A small serine sits on a helix of the target, a methyltransferase domain-containing protein, facing the nanobody examined here. The site takes in that helix, the loop after it and the neighbouring strands.

Target sequence: MQPSVTGAAAGQVSPTAEATEDSIMASSRDHWDETYRTKAETLVSWYQPSPERSLALIGSVAPSRSAGIIDIGGGASRLIDGLLAEGYGDLTVLDISTVALDRAKARLGPRAETVNWIAADIARWRPSRIWDVWHDRAVFHFLTERPAQEAYIAALMQATRAGSAVVIATFAPTGPERCSGLPVQRYDASALAARLGADFELVAQAEEAHVTPAGATQDFQYGVFRRR

Starting nanobody: QVQLVESGGGLVQAGGSLRLSCAASGFISGVLVAAWYRQAPGKQRELVAAILSLGEKIYADFVKGRFTISRGNAKNTVYLQMNSLSVEDTAVYYCATLFNDPLGRFPLYWGQGTQVTVSS

Computed backbone of the complex, before any changes:
């Protein structure tokens, strides 16, 4: 669910771009791999036993079971299980953590063979196709710097076409300023719409008071967009 | 706490029309998605139409312009106008609603369904 963070250009640091970006990305991958190695899947803060809100939104925007769906940062998420159960046949999961992807594959058993798995950093990834639905819960908000956000949006543009649906959930303005020990950028739906730009029309918005396994509340917002 | 009740189903000849209604009791603020689903015997439940909170309407491909989803003025009622019905439209039709309820652990509520039967 939360695979990648790029914190490259901090204002007080003047690194060489390539060396620093590689170190930050390796550090982010190592962070998520260690998180998944050291915590049971059900104990990470973003865990949902059933991601019913995401399933309902996707089902509403993608009525055809042949729709192509990509879940960004979905390696630790049960969304893939729900989408398979609903009969979607063109599913892709992208995550920076191979540990998370391997645990999902093991959980799904033979059904994992019907899913396309991508181990990649979303901020460096170049999409190879277009999807009908782009879903992201708690990944975009780790991208706190504009170059990383621009890279994500460029990938989103390459991966979608007019009529594609985009579902992005982040911490709401009332949510925490950090997730898994990392800083986040919080959004309400209108702020997210403004950041994504005019190619994405906001068509729905939702709130969620997520309760972590430890019992804390994290306020989320969902923005649902139609690609123009 | 929230209950959805469908009405307007029944028996209709092919080519005919029906209007389904879904009334919610215990309605709280904000409907994120209101939708109609259908299920024929032995088949999976499938989306027929949805209306999103900002007004976008979504229809399954099989609708082919024959159905229209809408909301009532009070936002506690959702309608499905079904025209040019065929035998393939025979199913139980369910209202489903996703509310903007931050405390909700059940983000999608279902009605009990109303039968639509289209005779040839």
């Amino acid at each position: 669910m939360q695979p990648s963070v790029t914190g490259a250009a901090a204002g007080q640091v003047s690194p060489t771009a390539e060396a620093t970006e590689d170190s930050i990305m390796a550090s982010s991958r190592d962070h998520w791999d260690e998180t998944y190695r050291t915590k049971a899947e059900t104990l990470v803060s973003w865990y949902q036993p059933s991601p019913e809100r995401s399933l309902a939104l996707i089902g509403s925007v993608a009525p055809s079971r042949s729709a192509g769906i990509i879940d960004i940062g979905g390696g630790a998420s049960r969304l893939i299980d729900g989408l398979l159960a609903e009969g979607y046949g063109d599913l892709t999961v992208l995550d920076i953590s191979t540990v998370a992807l391997d645990r999902a594959k093991a959980r799904l058993g033979p059904r994992a063979e019907t899913v396309n798995w991508i181990a990649a950093d979303i901020a460096r990834w170049r999409p190879s196709r277009i999807w009908d639905v782009w879903h992201d819960r708690a990944v975009f908000h780790f991208l706190t710097e504009r170059p990383a956000q621009e890279a994500y949006i460029a990938a989103l543009m390459q991966a979608t076409r007019a009529g594609s649906a985009v579902v992005i959930a982040t911490f709401a303005p009332t949510g925490p300023e950090r997730c898994s020990g990392l800083p986040v950028q919080r959004y309400d739906a209108s702020a997210l719409a403004a950041r994504l730009g005019a190619d994405f029309e906001l068509v729905a918005q939702a709130e969620e008071a997520h309760v972590t396994p430890a019992g804390a509340t994290q306020d989320f917002q969902y923005g649902v967009f139609r690609r123009r | 706490q929230v209950q959805l009740v469908e009405s307007g189903g029944g028996l209709v000849q092919a080519g005919g029309s029906l209007r389904l209604s879904c009334a919610a009791s215990g309605f709280i603020s904000g409907v994120l998605v209101a939708a109609w689903y259908r299920q024929a015997p032995g088949k999976q439940r499938e989306l027929v139409a949805a209306i999103l909170s900002l007004g976008e309407k979504i229809y399954a491909d099989f609708v082919k312009g024959r159905f229209t989803i809408s909301r009532g003025n009070a936002k506690n009622t959702v309608y499905l106008q079904m025209n040019s019905l065929s035998v393939e439209d025979t199913a139980v039709y369910y209202c489903a609603t996703l509310f903007n309820d931050p405390l909700g652990r059940f983000p999608l509520y279902w009605g009990q369904g109303t039968q639509v039967t289209v005779s040839s």

Every structure here is predicted, and every change in binding is computed from those structures rather than measured. Numbering runs sequentially along each chain, not by an antibody scheme. Mutations are always in the binder, whose variable loops are CDR1, CDR2 and CDR3.

## Asp101Ile

Binder Asp101, in CDR3, only grazes target Arg53. What happens when it becomes isoleucine?

The design comes out far behind the start in the prediction and is set aside. No reliable pose emerges, and the faint original contact does not explain the loss. Aspartate may help shape the loop or complement the nearby positive charge.

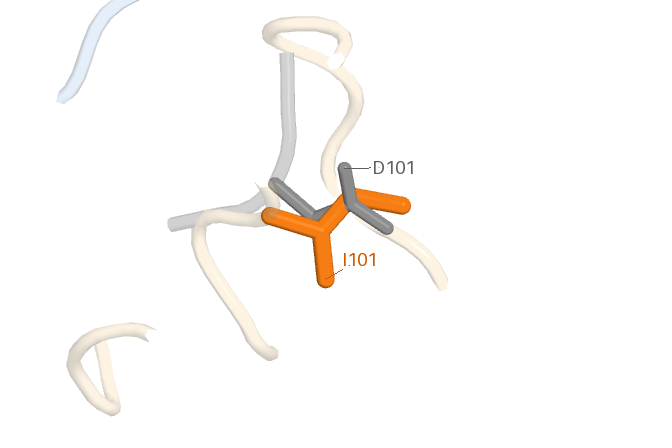
Asp101Ile, with the old side chain gray and the new one orange; target residues, blue in the close-ups, are too distant to appear here. Throughout, dashed lines are the polar contacts of just the one model drawn; some don't hold up in repeat predictions, and the text doesn't count them.

## Leu52Phe and Arg105Tyr

Binder Leu52, in CDR2, rests against target Val203 and Ala204, while Arg105, in CDR3, has no steady partner. How do aromatic rings fare at both positions?

The prediction puts the pair far behind the start, with no dependable pose. Phenylalanine could crowd the strand, but this design cannot separate the two mutations.

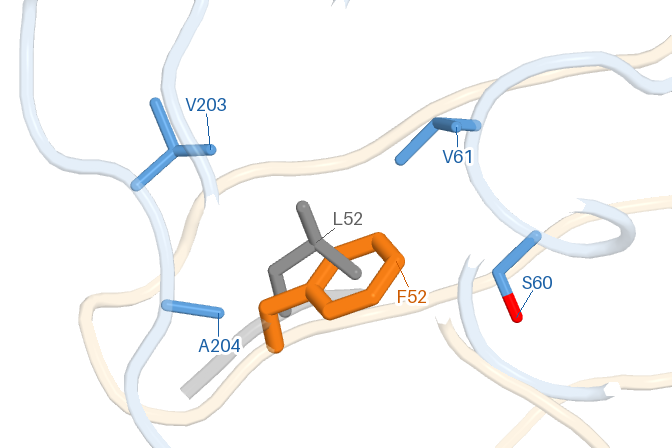
Leu52Phe laid onto the earlier design's pose, with target Ser60, Val61, Val203 and Ala204.

## Ile58Asn

Binder Ile58, in CDR2, lies against target Val61 and Pro63. What does a polar asparagine do in its place?

This design comes out far ahead in the prediction and becomes the best design so far. Asn58 hydrogen bonds to target Arg226 and to the backbone of the helix serine, Ser60. Binder Ala50 takes over from Leu47 against that serine, and binder Pro107 leaves target Glu52. An amide can both donate and accept hydrogen bonds, so it probably satisfies polar groups that isoleucine cannot.

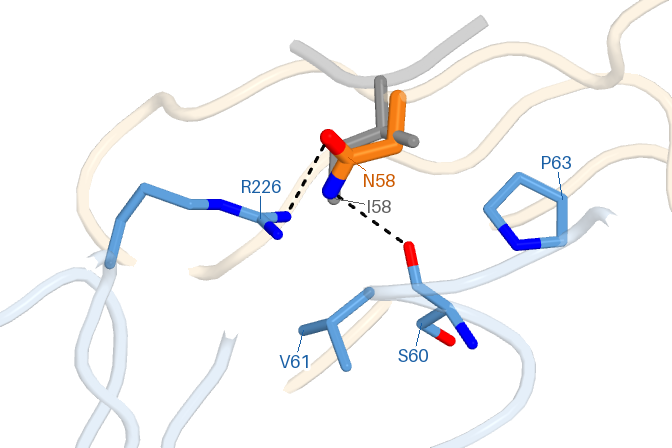
Ile58Asn with target Ser60, Val61, Pro63 and Arg226.

## Leu54Ile

Binder Leu54, in CDR2, covers target Leu202, Val203 and Ala204, and its backbone hydrogen bonds to that of Val203. Does switching to its isomer matter?

It does: the design falls far behind the best design so far in the prediction. Ile54 touches only Val203 and loses the backbone bond, although binder Asp61 gains contact with target Ser64. Isoleucine branches right beside the backbone, which may prevent a close approach to the strand.

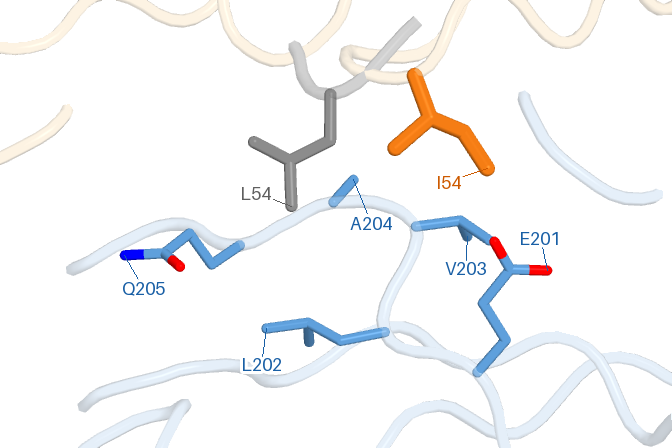
Leu54Ile beside target residues Glu201 to Gln205.

## Asn58Tyr

Binder Asn58 links the backbone of target Ser60 with target Arg226. How does tyrosine compare?

Tyrosine comes out behind in the prediction, so asparagine stays. The ring leans on target Ser60 and Val61, and binder Leu47 returns to Ser60, but both hydrogen bonds disappear. As with isoleucine, packing seems a poor substitute for those bonds.

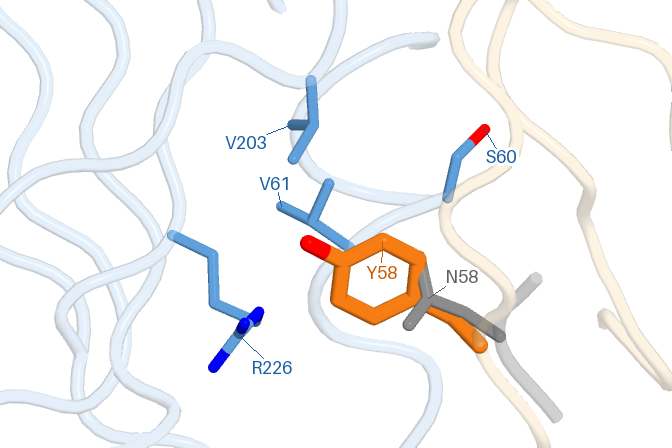
Asn58Tyr with target Ser60, Val61, Val203 and Arg226.

## Ser53Met and Glu56Val

In CDR2, binder Ser53 skims target Val203, Ala204 and Gln205, while Glu56 touches Val203 and forms a salt bridge with target Arg226. What if both become hydrophobic?

The pair lands far behind in the prediction and cannot be placed with confidence. Valine has no charge to offer Arg226, which is a plausible cost, though the longer methionine may also contribute.

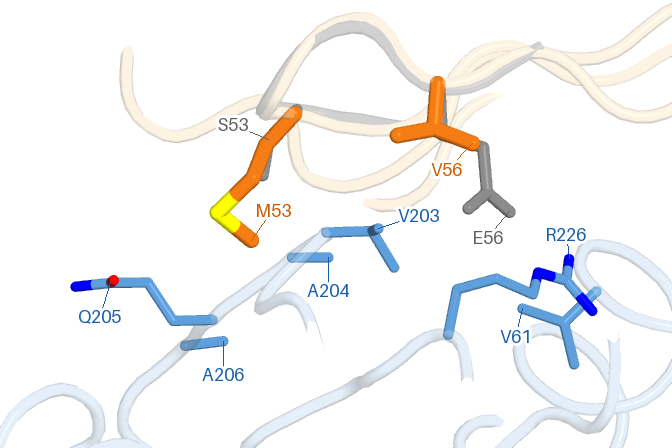
Ser53Met and Glu56Val laid onto the earlier design's pose, with target Val61, Val203 to Ala206 and Arg226.

## Arg105Tyr

In the best design so far, binder Arg105 just brushes target Arg53. What does tyrosine do here on its own?

It leaves the design far behind in the prediction, without a trustworthy pose. This mutation could therefore account for the earlier result with Leu52Phe. So slight a contact does not explain why; an effect on CDR3 shape is one possibility.

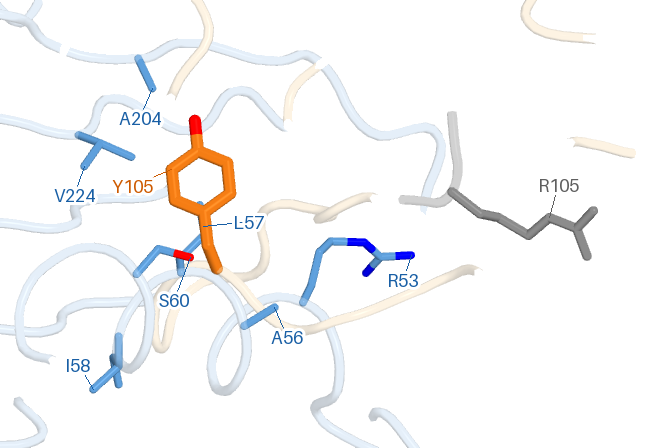
Arg105Tyr laid onto the earlier design's pose, with target residues including Arg53, Ala56, Leu57 and Ser60.

## Leu54Val and Gly104Thr

Binder Leu54 lies along target Leu202 to Ala204 and pairs backbones with Val203. Gly104, in CDR3, pairs likewise with target Ala209. How do valine and threonine fare?

Together they come out far behind in the prediction. Both backbone bonds vanish, leaving Val54 against Val203 alone and Thr104 scarcely reaching Ala209. Valine repeats the pattern of isoleucine, suggesting that branching near the backbone is costly at position 54, but losing glycine's flexibility may matter too.

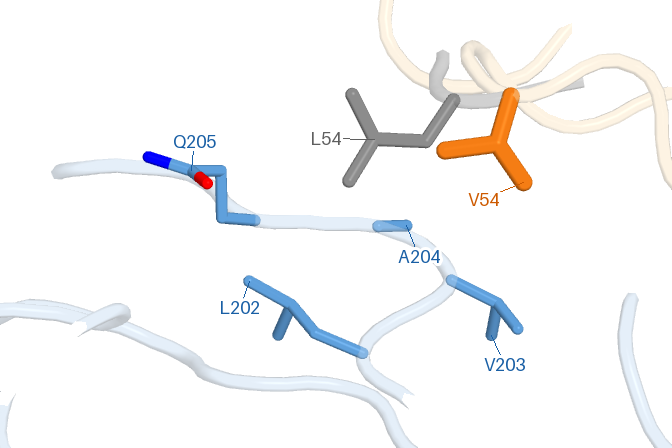
Leu54Val beside target residues Leu202 to Gln205.

## Leu32Thr and Glu56Gln

Binder Leu32, in CDR1, contacts target Leu57, Gln205 and Ala206, and binder Glu56 meets target Val203 and Arg226. What follows when both become neutral and polar?

The prediction is about level, and neither mutation is kept. Thr32 trades packing for a hydrogen bond to the Gln205 backbone, while Gln56 loses the salt bridge. Elsewhere, the backbones of binder Asp101 and Pro102 bond to target Arg53. Gains may offset losses, and the salt bridge appears dispensable in this setting.

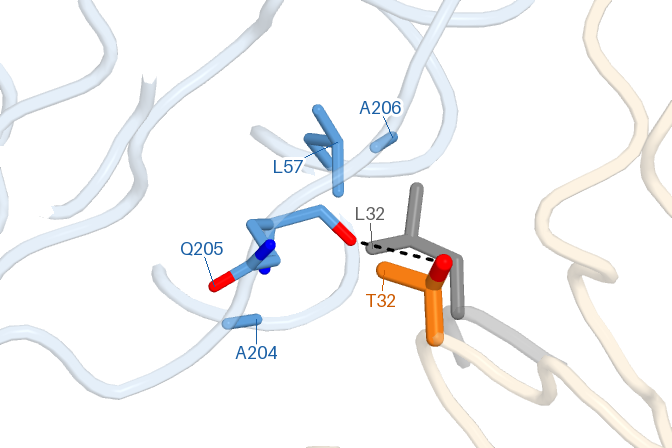
Leu32Thr with target Leu57, Ala204, Gln205 and Ala206.

## Leu32Ile and Ala34Ser

Binder Leu32 still sits against target Leu57, Gln205 and Ala206, whereas nearby Ala34 has no lasting target contact. What do two conservative mutations in CDR1 bring?

The design comes out ahead in the prediction, and both are carried forward alongside Asn58. Ile32 touches only Ala206, and Ser34 also lacks a steady partner, so the contacts do not explain the gain. Either mutation might settle the loop.

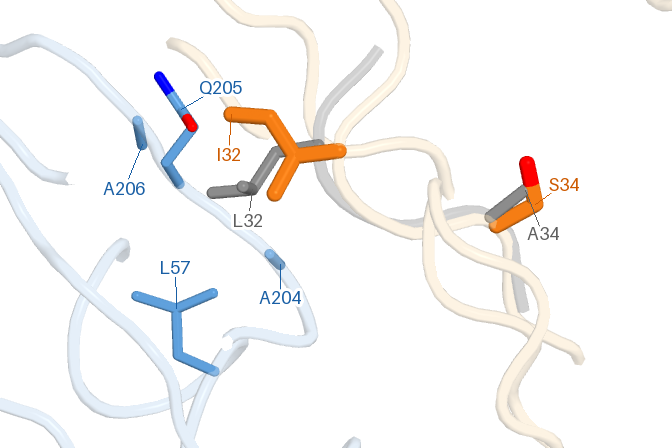
Leu32Ile and Ala34Ser with target Leu57, Ala204, Gln205 and Ala206.

## Val33Asn and Leu52His

Binder Val33, in CDR1, and Leu52 both touch target Ser60, and Leu52 also meets target Val203 and Ala204. How do polar replacements compare?

They drop the design far behind in the prediction, and its pose is uncertain. Burying polar groups without suitable partners could be the cause, but neither mutation can be singled out.

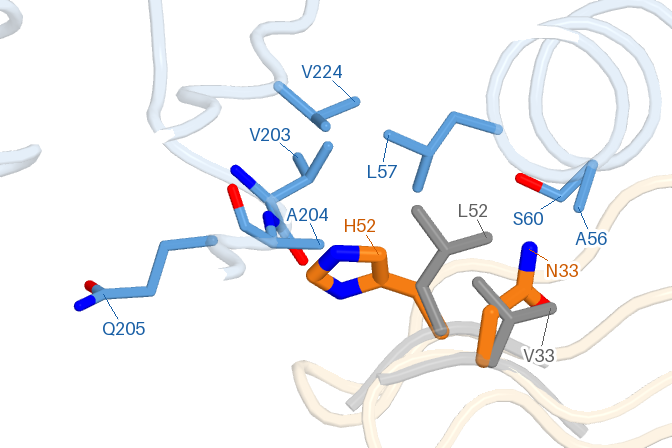
Leu52His and Val33Asn laid onto the earlier design's pose, with target residues including Leu57, Ser60, Val203 and Ala204.

## Ser53Trp

Binder Ser53 makes only glancing contact with target Val203 and Ala204. What does a much larger side chain do?

In the prediction, tryptophan comes out behind. It does settle against Ala204, so the contacts alone give no reason for the loss. Accommodating the ring may cost more than that packing returns.

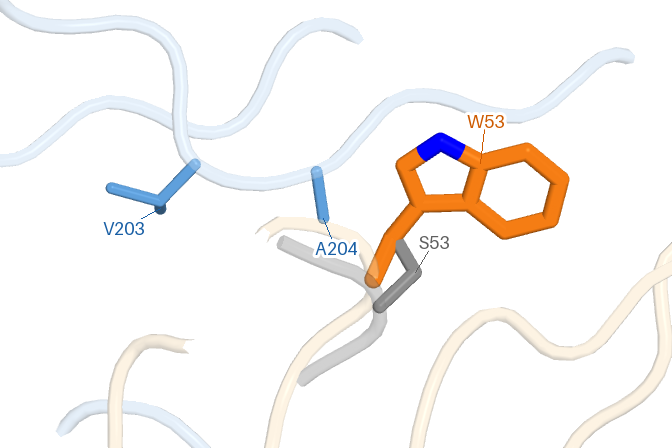
Ser53Trp with target Val203 and Ala204.

## Leu54Trp and Tyr59Ser

Binder Leu54 now rests on target Leu202 and Val203, and Tyr59, also in CDR2, lightly touches target Pro63. What if the first grows and the second shrinks?

The result is far behind in the prediction, with no convincing pose. Tryptophan may be too bulky for the strand, or removing tyrosine may weaken the nanobody's own packing.

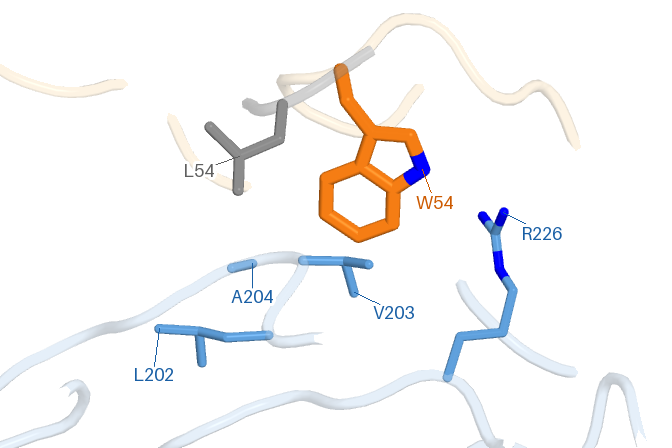
Leu54Trp with target Leu202, Val203, Ala204 and Arg226.

## Ala50Ser

Binder Ala50, in CDR2, sets its methyl group against target Ser60. What does adding a hydroxyl change?

Serine comes out behind in the prediction, and alanine stays. Ser50 keeps the contact and adds a hydrogen bond to the Ser60 backbone, while binder Leu52 loses touch with that residue. The new bond may not repay the cost of stripping water from the hydroxyl.

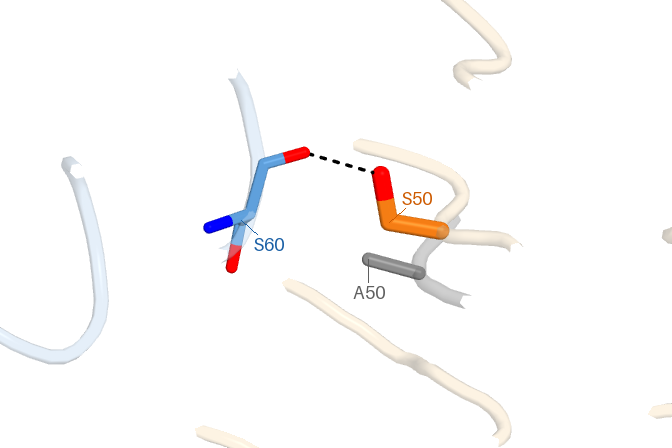
Ala50Ser with target Ser60.

## Phe99Gly and Phe106Leu

In CDR3, binder Phe99 hardly reaches target Arg53, and Phe106 has no consistent target contact. What happens without these two rings?

The design moves far ahead in the prediction and becomes the best design so far. Leu106 nestles among target Arg53, Ala206, Glu208 and Tyr222, and its backbone hydrogen bonds to Arg53. Gly99 has no steady partner. Binder Ile32 gains target Leu57, Ala204 and Gln205, while binder Val33 and Leu52 leave target Ser60. The loop probably rearranges to seat leucine between helix and strands, though the credit belongs to the pair.

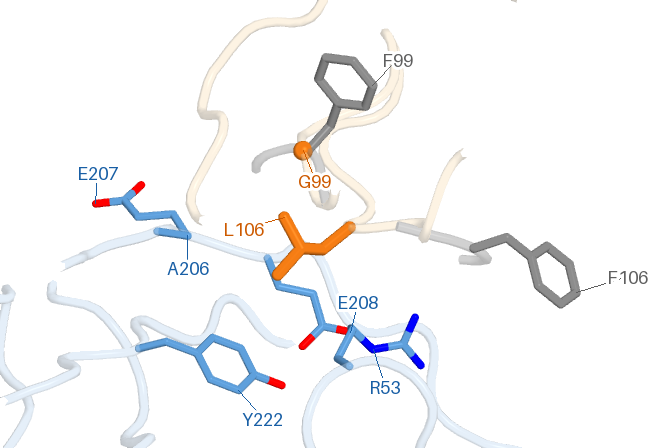
Phe106Leu and Phe99Gly, with the old binder laid onto the new pose, beside target Arg53, Ala206, Glu207, Glu208 and Tyr222.

## Leu54Tyr

Binder Leu54 contacts target Leu202 and Val203 and shares a backbone hydrogen bond with the latter. How does tyrosine fare here?

The two designs come out about even in the prediction, so leucine remains. Tyr54 preserves those interactions and adds packing and a hydrogen bond with target Gln205. Like leucine, it is unbranched at its first side-chain carbon, which may let it keep the backbone pairing that isoleucine and valine lose.

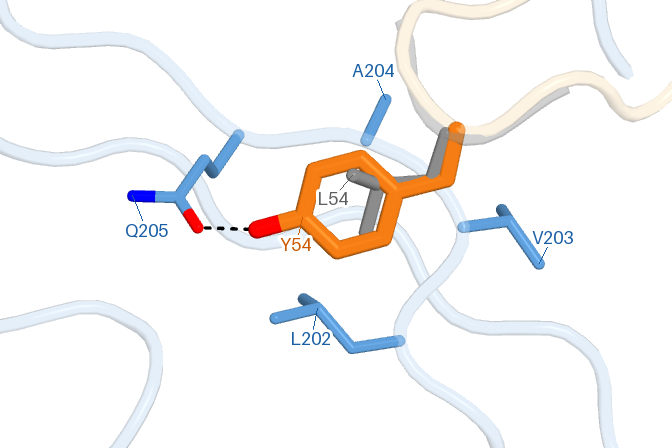
Leu54Tyr beside target residues Leu202 to Gln205.

## Leu52Gln

Binder Leu52 now lies against target Val61, Val203 and Ala204. What does glutamine make of this spot?

The prediction is essentially unchanged, and leucine is retained. Gln52 gives up Val61, keeps the two strand contacts and hydrogen bonds to both the backbone and side chain of target Ser60. Those bonds may roughly pay for burying the amide.

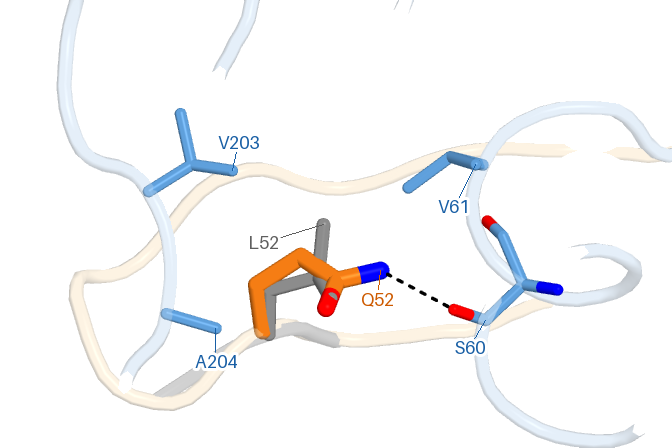
Leu52Gln with target Ser60, Val61, Val203 and Ala204.

## What the target asks of a binder

The best design overall carries Leu32Ile, Ala34Ser, Ile58Asn, Phe99Gly and Phe106Leu. It comes out far ahead of the start in the prediction, with a confidently modelled interface.

Final nanobody: QVQLVESGGGLVQAGGSLRLSCAASGFISGVIVSAWYRQAPGKQRELVAAILSLGEKNYADFVKGRFTISRGNAKNTVYLQMNSLSVEDTAVYYCATLGNDPLGRLPLYWGQGTQVTVSS

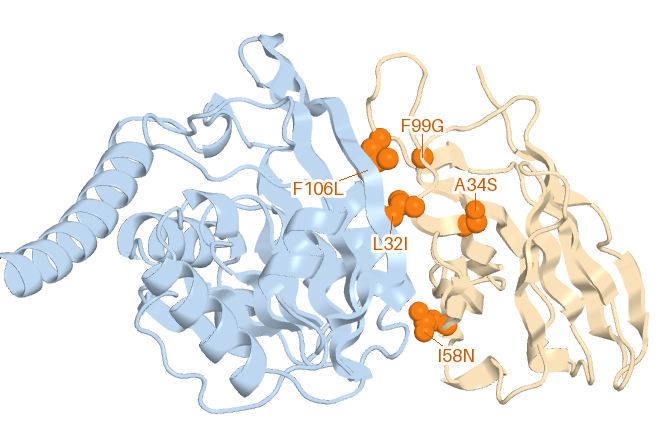
The whole final complex, with the target pale blue, the binder pale orange and the side chains that differ from the start as orange spheres.

In CDR2, the predictions favor a short amide at binder position 58, bridging the target's Ser60 backbone and Arg226, and alanine at 50 against Ser60. Position 54 suits leucine or tyrosine, both of which keep the backbone bond to target Val203. Position 52 accepts leucine or glutamine against target Val203 and Ala204. Binder Glu56 supplies a salt bridge to Arg226, though glutamine is tolerated alongside Leu32Thr.

In the other loops, the predictions favor binder Ile32 paired with Ser34, and Leu106 paired with Gly99. Each pair puts an aliphatic side chain where the target's helix meets its strands. Binder Leu98 and Leu108 cover the helix, while Asn100 and Gly104 bond to the backbones of target Glu207 and Ala209.

The predictions argue against branching beside the backbone at binder position 54, tryptophan at 53, serine at 50, and isoleucine or tyrosine at 58. They also disfavor Asp101Ile and Arg105Tyr, a reminder that a residue with little target contact is not necessarily free to change.